Engineer: The site centres on a glutamine near the end of a helix in our target, an SDR family NAD(P)-dependent oxidoreductase from Pseudomonadota.

The target sequence is: MRMNRLLNKVAIITGASSGIGRTTAKLFAQEGAEVVVAARREHELDLLVTEIVQAGGEAKAFTGDFS

The starting antibody Fv is: VH: QVQLVQSGAEVKKPGASVKVSCKASGYTFTGYNINWVRQAPGQGLEWMGWINPRNGRTNYAQKVQGRVTMTADTSTSTAYMDLRSLRSDDTAVYYCARQDNNPFKPSRFGMDVWGQGTTVTVSS VL: DIVMTQTPLSLSVTPGQPASISCKSSQSFLYKDYGNFFYWYLQKPGQPPQLLIYEASKRASGVPDRFSGSGSGTDFTLKISRVEAEDVGIYYCMQGYQTSYTFGQGTKVEIK

Predicted structure:
Amino acid sequence: MRMNRLLNKVAIITGASSGIGRTTAKLFAQEGAEVVVAARREHELDLLVTEIVQAGGEAKAFTGDFS
Amino acid sequence: QVQLVQSGAEVKKPGASVKVSCKASGYTFTGYNINWVRQAPGQGLEWMGWINPRNGRTNYAQKVQGRVTMTADTSTSTAYMDLRSLRSDDTAVYYCARQDNNPFKPSRFGMDVWGQGTTVTVSS
Amino acid sequence: DIVMTQTPLSLSVTPGQPASISCKSSQSFLYKDYGNFFYWYLQKPGQPPQLLIYEASKRASGVPDRFSGSGSGTDFTLKISRVEAEDVGIYYCMQGYQTSYTFGQGTKVEIK
Repeated sequence: MRMNRLLNKVAIITGASSGIGRTTAKLFAQEGAEVVVAARREHELDLLVTEIVQAGGEAKAFTGDFS
Repeated sequence: QVQLVQSGAEVKKPGASVKVSCKASGYTFTGYNINWVRQAPGQGLEWMGWINPRNGRTNYAQKVQGRVTMTADTSTSTAYMDLRSLRSDDTAVYYCARQDNNPFKPSRFGMDVWGQGTTVTVSS
Repeated sequence: DIVMTQTPLSLSVTPGQPASISCKSSQSFLYKDYGNFFYWYLQKPGQPPQLLIYEASKRASGVPDRFSGSGSGTDFTLKISRVEAEDVGIYYCMQGYQTSYTFGQGTKVEIK
């Protein structure tokens, strides 16, 4: 299995607090990407960032209006 | 059998540096972060940071940011913690501990295997 | 900064009797799908710490069922239903939040 397929890449994932967005953020981080995750609810993004970073990945959250 | 074996005790003077090693065996080294946790004499546990051997990413506790470097050598399955500009309050036992780095197996399993500890004494 | 406060700091227990240790976090952190990043460790005399409980309530491999964890939000409890001589040591809670881990100050458990 090849590791770090996205090392040094930055991925921006909207709708990241649940569902496919959340899964995508974890997959990309596992492959070495820095993920920028965006959704309306700050607490759910804090959980996702915690999960990614505590697993040795890199993420940061952007909470805000998505209109 | 899974184990982490650390380097031997160190005696240092203030201002010096120390590098502690942590050799892993019995598991896939890149599948786990290596955390470093220290314990001053008669005190509790203090988390210092981790390294992800899969990609070299590190995360350091604020108290030691700027003085610590954590590295990993995947060819020898060995992690290292280098602490610089030592002070007397850095006197402690330093532990390494592994933690699963798969975000789909939540890191919530904690630090499940620990090294035996390395005593570092900083005295003038 | 998250502060983890354990009570009591010291506990002397008659063998076979229950023990209960509280840990309170200065900051609430709720997990919907993956449980809590909340843990208990035991450090027996002269040994490195060992994992007892993860996700606030799940026992690590090989941990006897007399150990149970509970709690959510800011308040967490470790219970030992019947303390045995091998349970002597210092118990630490730990919480993960974003980029860091924080330990409680420890609870020393002794046998009377």

How does the antibody meet that glutamine?

Analyst: All structures and binding effects here are computed predictions, not experimental measurements. Numbering is sequential along each chain, and residues without a VH or VL label are the target's. The glutamine, Q54, hydrogen bonds with CDR-L3 and, through its backbone, with VH N33 and VH S107. Around it, CDR-H3 covers K26 and Q30, VH F104 lies against L27, and VH R57 forms a salt bridge with E58.

Engineer: What does VL Y97H do in CDR-L3?

Analyst: Predicted binding is essentially unchanged, so the tyrosine stays. Histidine keeps the hydrogen bond to D46 and also rests against it, suggesting that either polar ring serves beside this carboxylate.

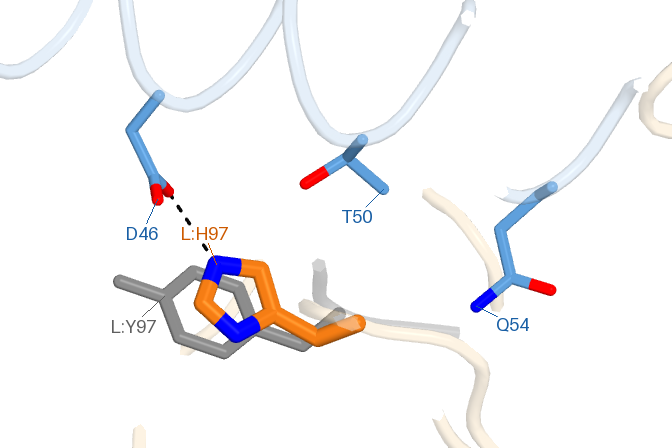
VL Y97H is shown with the old side chain gray, the new one orange, and target residues D46, T50 and Q54 blue. Each close-up shows one of several predicted models, with close polar atoms joined by dashes; a bond that most other predictions lack is treated as absent in the text.

Engineer: And VH P103E, in CDR-H3?

Analyst: It is predicted to impair binding severely. The proline nestles against K26, Q30 and A55, whereas the glutamate variant has no reliable bound structure. A flexible, charged side chain probably sacrifices both the snug fit and the loop's shape.

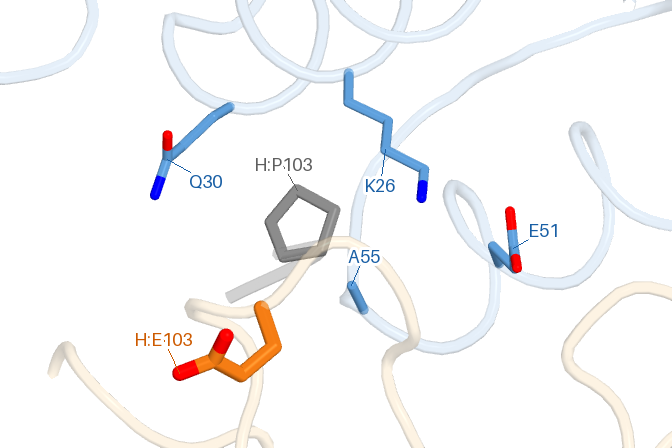
An overlay shows VH P103E with K26, Q30, E51 and A55.

Engineer: How about VH Q99L/N102F with VL F29Y?

Analyst: This too is predicted to impair binding greatly. In CDR-H3, VH Q99 only grazes Q54, and VH N102 brushes Q30 and A55, while VL F29 in CDR-L1 has no lasting contact. The variant cannot be placed with confidence. Hydrophobic groups may suit those polar neighbours poorly, but no single substitution can be blamed.

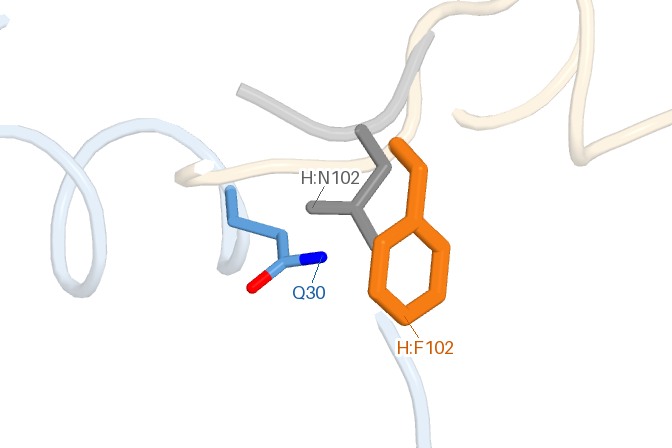
An overlay shows VH N102F with Q30.

Engineer: What happens with VL L30H in CDR-L1?

Analyst: It is predicted to improve binding and becomes the working design. Neither side chain holds a contact with the target. Elsewhere, VH R54 shifts from M3 to the like-charged R2, and VL Y97 and VL Q98 lose their hydrogen bonds to D46. These contacts do not explain the gain.

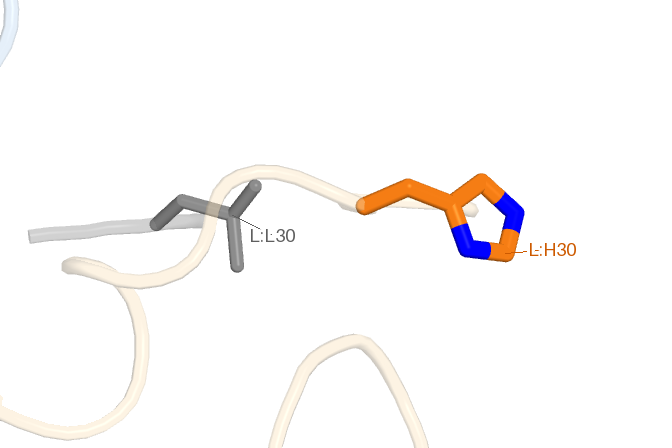
An overlay shows VL L30H, with no target residue near enough to draw.

Engineer: From there, what about VH R54D/D100W/N101W?

Analyst: The combination is predicted to impair binding sharply. In CDR-H2, VH R54 hydrogen bonds with N4 and the backbone of Q30. In CDR-H3, VH N101 rests on A55 and VH D100 skims it. Aspartate might relieve repulsion from R2, yet no dependable complex emerges. Lost reach or crowding by the tryptophans could be responsible.

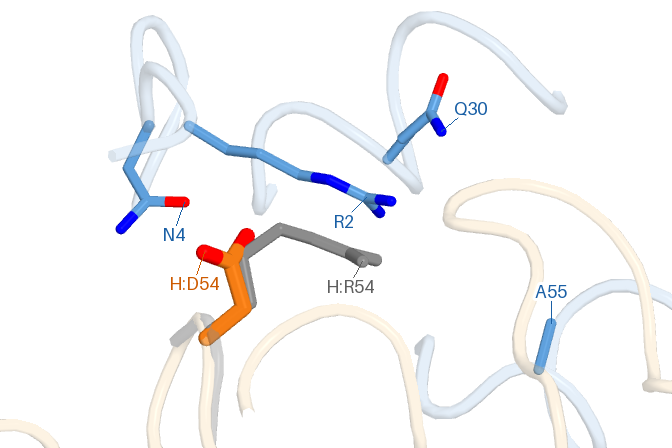
An overlay shows VH R54D with R2, N4, Q30 and A55.

Engineer: And VH N55R alone, in CDR-H2?

Analyst: That substitution is predicted to impair binding heavily. The asparagine sits lightly among N4, L7, G32 and G56, and with arginine the binding arrangement becomes uncertain. There may be too little room for a long, charged side chain.

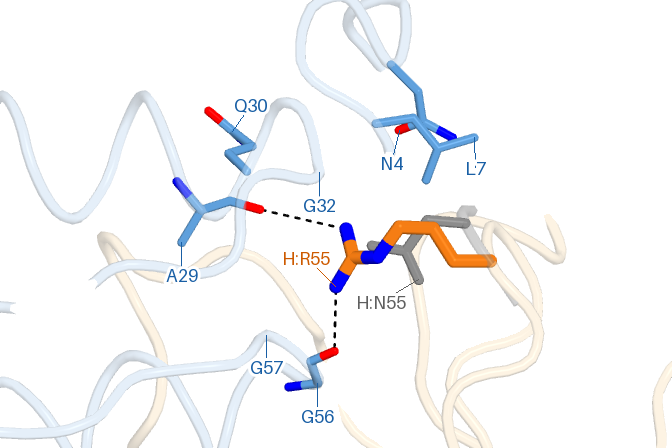
VH N55R appears with N4, L7, Q30, G32 and G56.

Engineer: What does VL D33S do in CDR-L1?

Analyst: Predicted binding stays level, and the working design stands. Aspartate leans on L47, while the smaller serine only brushes L47 and H43, so that packing appears to matter little.

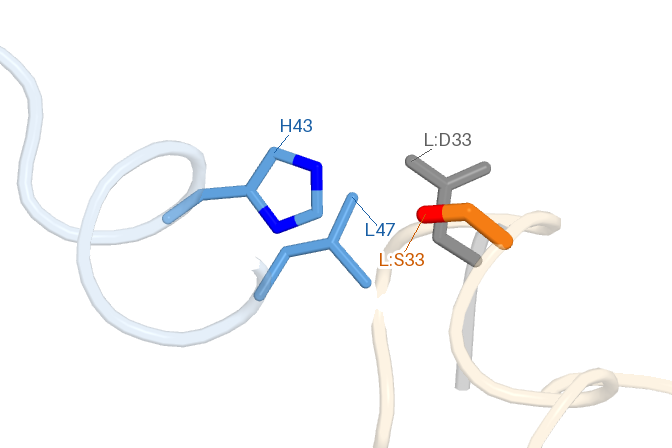
VL D33S appears with H43 and L47.

Engineer: How does VH G31W/N102L fare?

Analyst: The pair is predicted to impair binding greatly. VH G31 in CDR-H1 has no persistent contact, and VH N102 lies at the edge of Q30 and A55. The variant finds no convincing fit. Both variants that make VH N102 hydrophobic fare poorly, though each carries other substitutions.

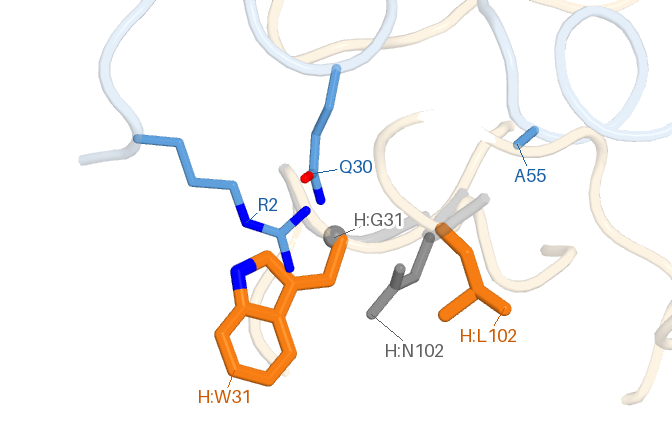
An overlay shows VH G31W/N102L with R2, Q30 and A55.

Engineer: What about VL D33I/F37L, in CDR-L1?

Analyst: It is predicted to impair binding severely. VL D33 touches L47, and the ring of VL F37 spans L47, T50 and E51. With no trustworthy structure for the variant, losing that broad aromatic face is only a possible cause.

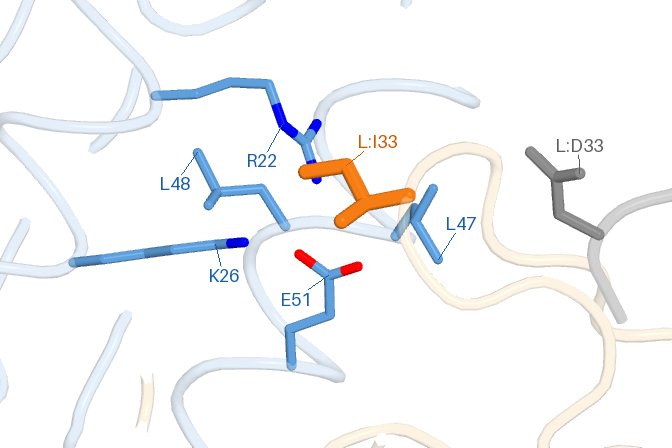
An overlay shows VL D33I with R22, K26, L47, L48 and E51.

Engineer: And VL F37Q by itself?

Analyst: It is predicted to impair binding by a wide margin. Glutamine gives up the packing on L47, T50 and E51 and scarcely reaches Q54, while the backbone of VL Q98 loses its hydrogen bond to T50. Together with the leucine variant, this suggests the helix favors a flat ring here.

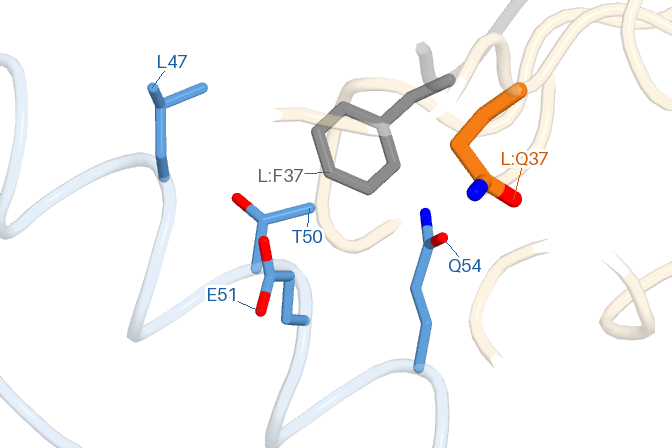
VL F37Q appears with L47, T50, E51 and Q54.

Engineer: What comes of VH R108A with VL Y101T?

Analyst: Together they are predicted to improve binding, and both enter the working design. In CDR-L3, threonine keeps tyrosine's hydrogen bond to Q54 without its packing, while the CDR-H3 position has no stable contact either way. VL Y97 and VL Q98 bond to D46 again and VL Y31 meets L47, although the backbone of VL G96 releases Q54. Smaller side chains may let the loops settle, but their contributions cannot be separated.

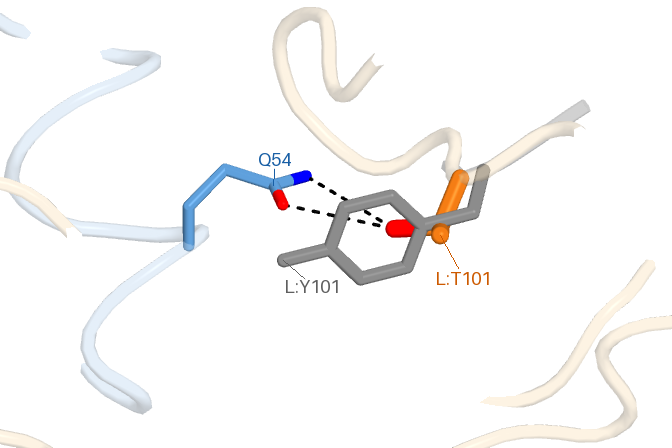
VL Y101T appears with Q54.

Engineer: How does VL D33S behave on this background?

Analyst: It makes no appreciable difference to predicted binding and is left out. Serine picks up L47, which the aspartate no longer contacts, but VL Y31 lets go of it, plausibly an even trade.

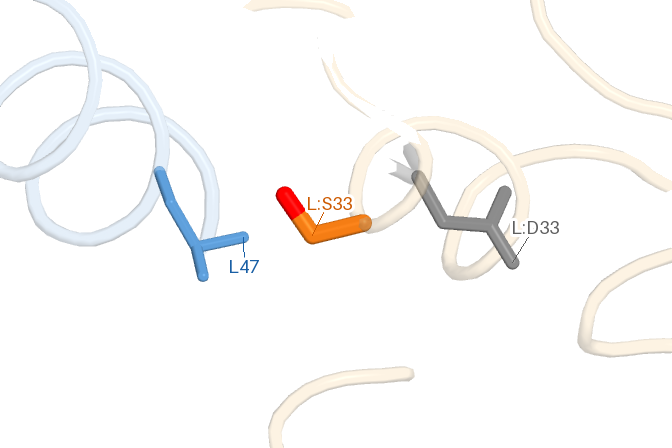
VL D33S appears with L47.

Engineer: And VH D100G with VL H30K/D33S?

Analyst: This set is predicted to improve binding and is carried forward. The substituted residues hardly engage: VH G100 skims Q54 and A55, VL K30 loses histidine's faint touch on H43, and VL S33 grazes L47. However, VH Q99 now hydrogen bonds to the backbone and side chain of Q54, and VH P103 reaches I52. Some packing goes, including VH W50 on V53 and VL F37 on Q54. Glycine may free CDR-H3 to adjust, though no variant isolates it.

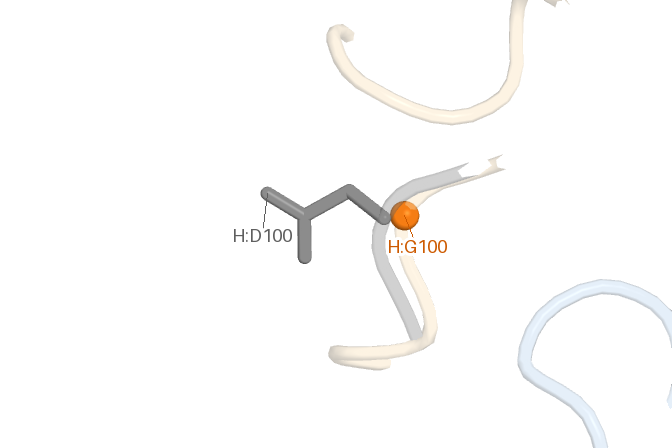
VH D100G appears with no target residue near enough to draw.

Engineer: What does VH Q99R do?

Analyst: Arginine is predicted to impair binding, so glutamine stays. It still hydrogen bonds to Q54, but neither it nor VH N33 holds that residue's backbone, and VH N101 leaves A55. New contacts from VH P106 to E51 and VL S100 to Q54 apparently fail to compensate. The longer side chain probably disturbs the fit around the helix end.

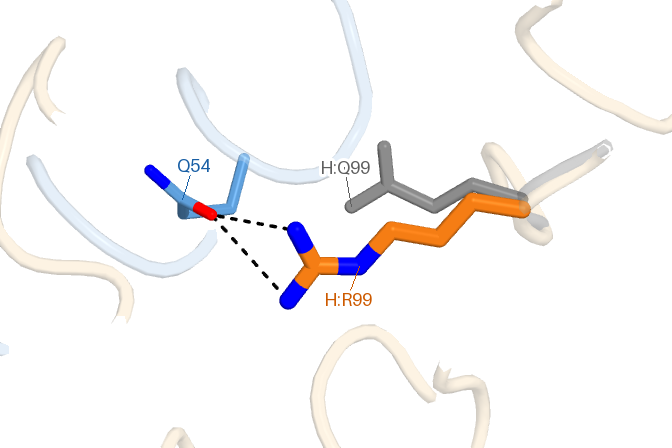
VH Q99R appears with Q54.

Engineer: And VL G96M/T99V, in CDR-L3?

Analyst: Predicted binding is about the same, and neither is kept. Methionine lies against Q54, which glycine hardly reaches, and valine covers V53 as the similarly shaped threonine does. VH W50 regains V53, but VH P103 leaves I52 and VL Q98 leaves V49, so the changes may cancel.

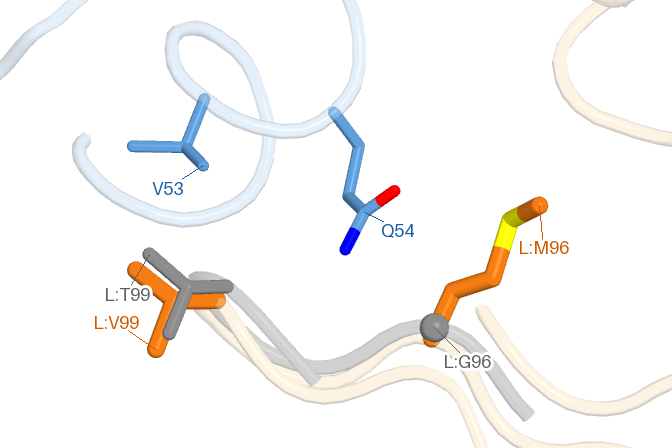
VL G96M/T99V appears with V53 and Q54.

Engineer: Which design is best overall?

Analyst: The one carrying VH D100G/R108A and VL L30K/D33S/Y101T, which together are predicted to improve binding greatly over the start, with a confidently modelled interface.

Its sequence is: VH: QVQLVQSGAEVKKPGASVKVSCKASGYTFTGYNINWVRQAPGQGLEWMGWINPRNGRTNYAQKVQGRVTMTADTSTSTAYMDLRSLRSDDTAVYYCARQGNNPFKPSAFGMDVWGQGTTVTVSS VL: DIVMTQTPLSLSVTPGQPASISCKSSQSFKYKSYGNFFYWYLQKPGQPPQLLIYEASKRASGVPDRFSGSGSGTDFTLKISRVEAEDVGIYYCMQGYQTSTTFGQGTKVEIK

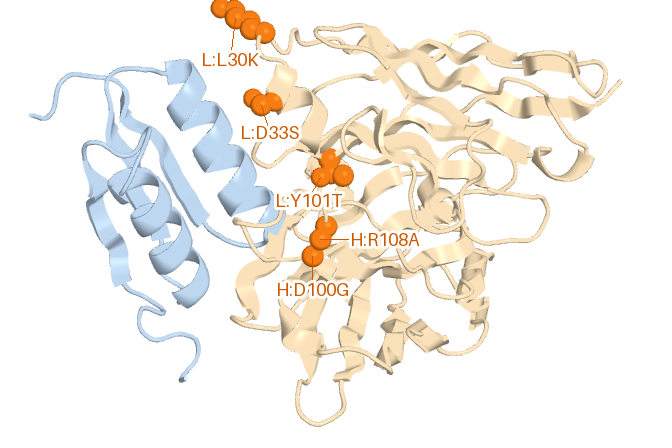
The whole final complex shows the target pale blue and the binder pale orange, with side chains that differ from the start as orange spheres.

Engineer: So what does this target want from a binder?

Analyst: The predictions favor neutral hydrogen bonding partners around Q54, supplied by VH N33, VH Q99 and the backbone of VL Q98. They favor rings against the helices: VL F37 across L47, T50 and E51, and VH P103 between Q30 and A55. VH F104 on L27 and the VH R57 salt bridge to E58 persist, though no variant tests them.

Smaller residues at VH 100, VH 108 and VL 101 are favored in the combinations tried. The predictions argue against arginine at VH 55 or VH 99, glutamate at VH 103 and losing the ring at VL 37, and, less certainly, against large hydrophobic substitutions from VH 99 to VH 102.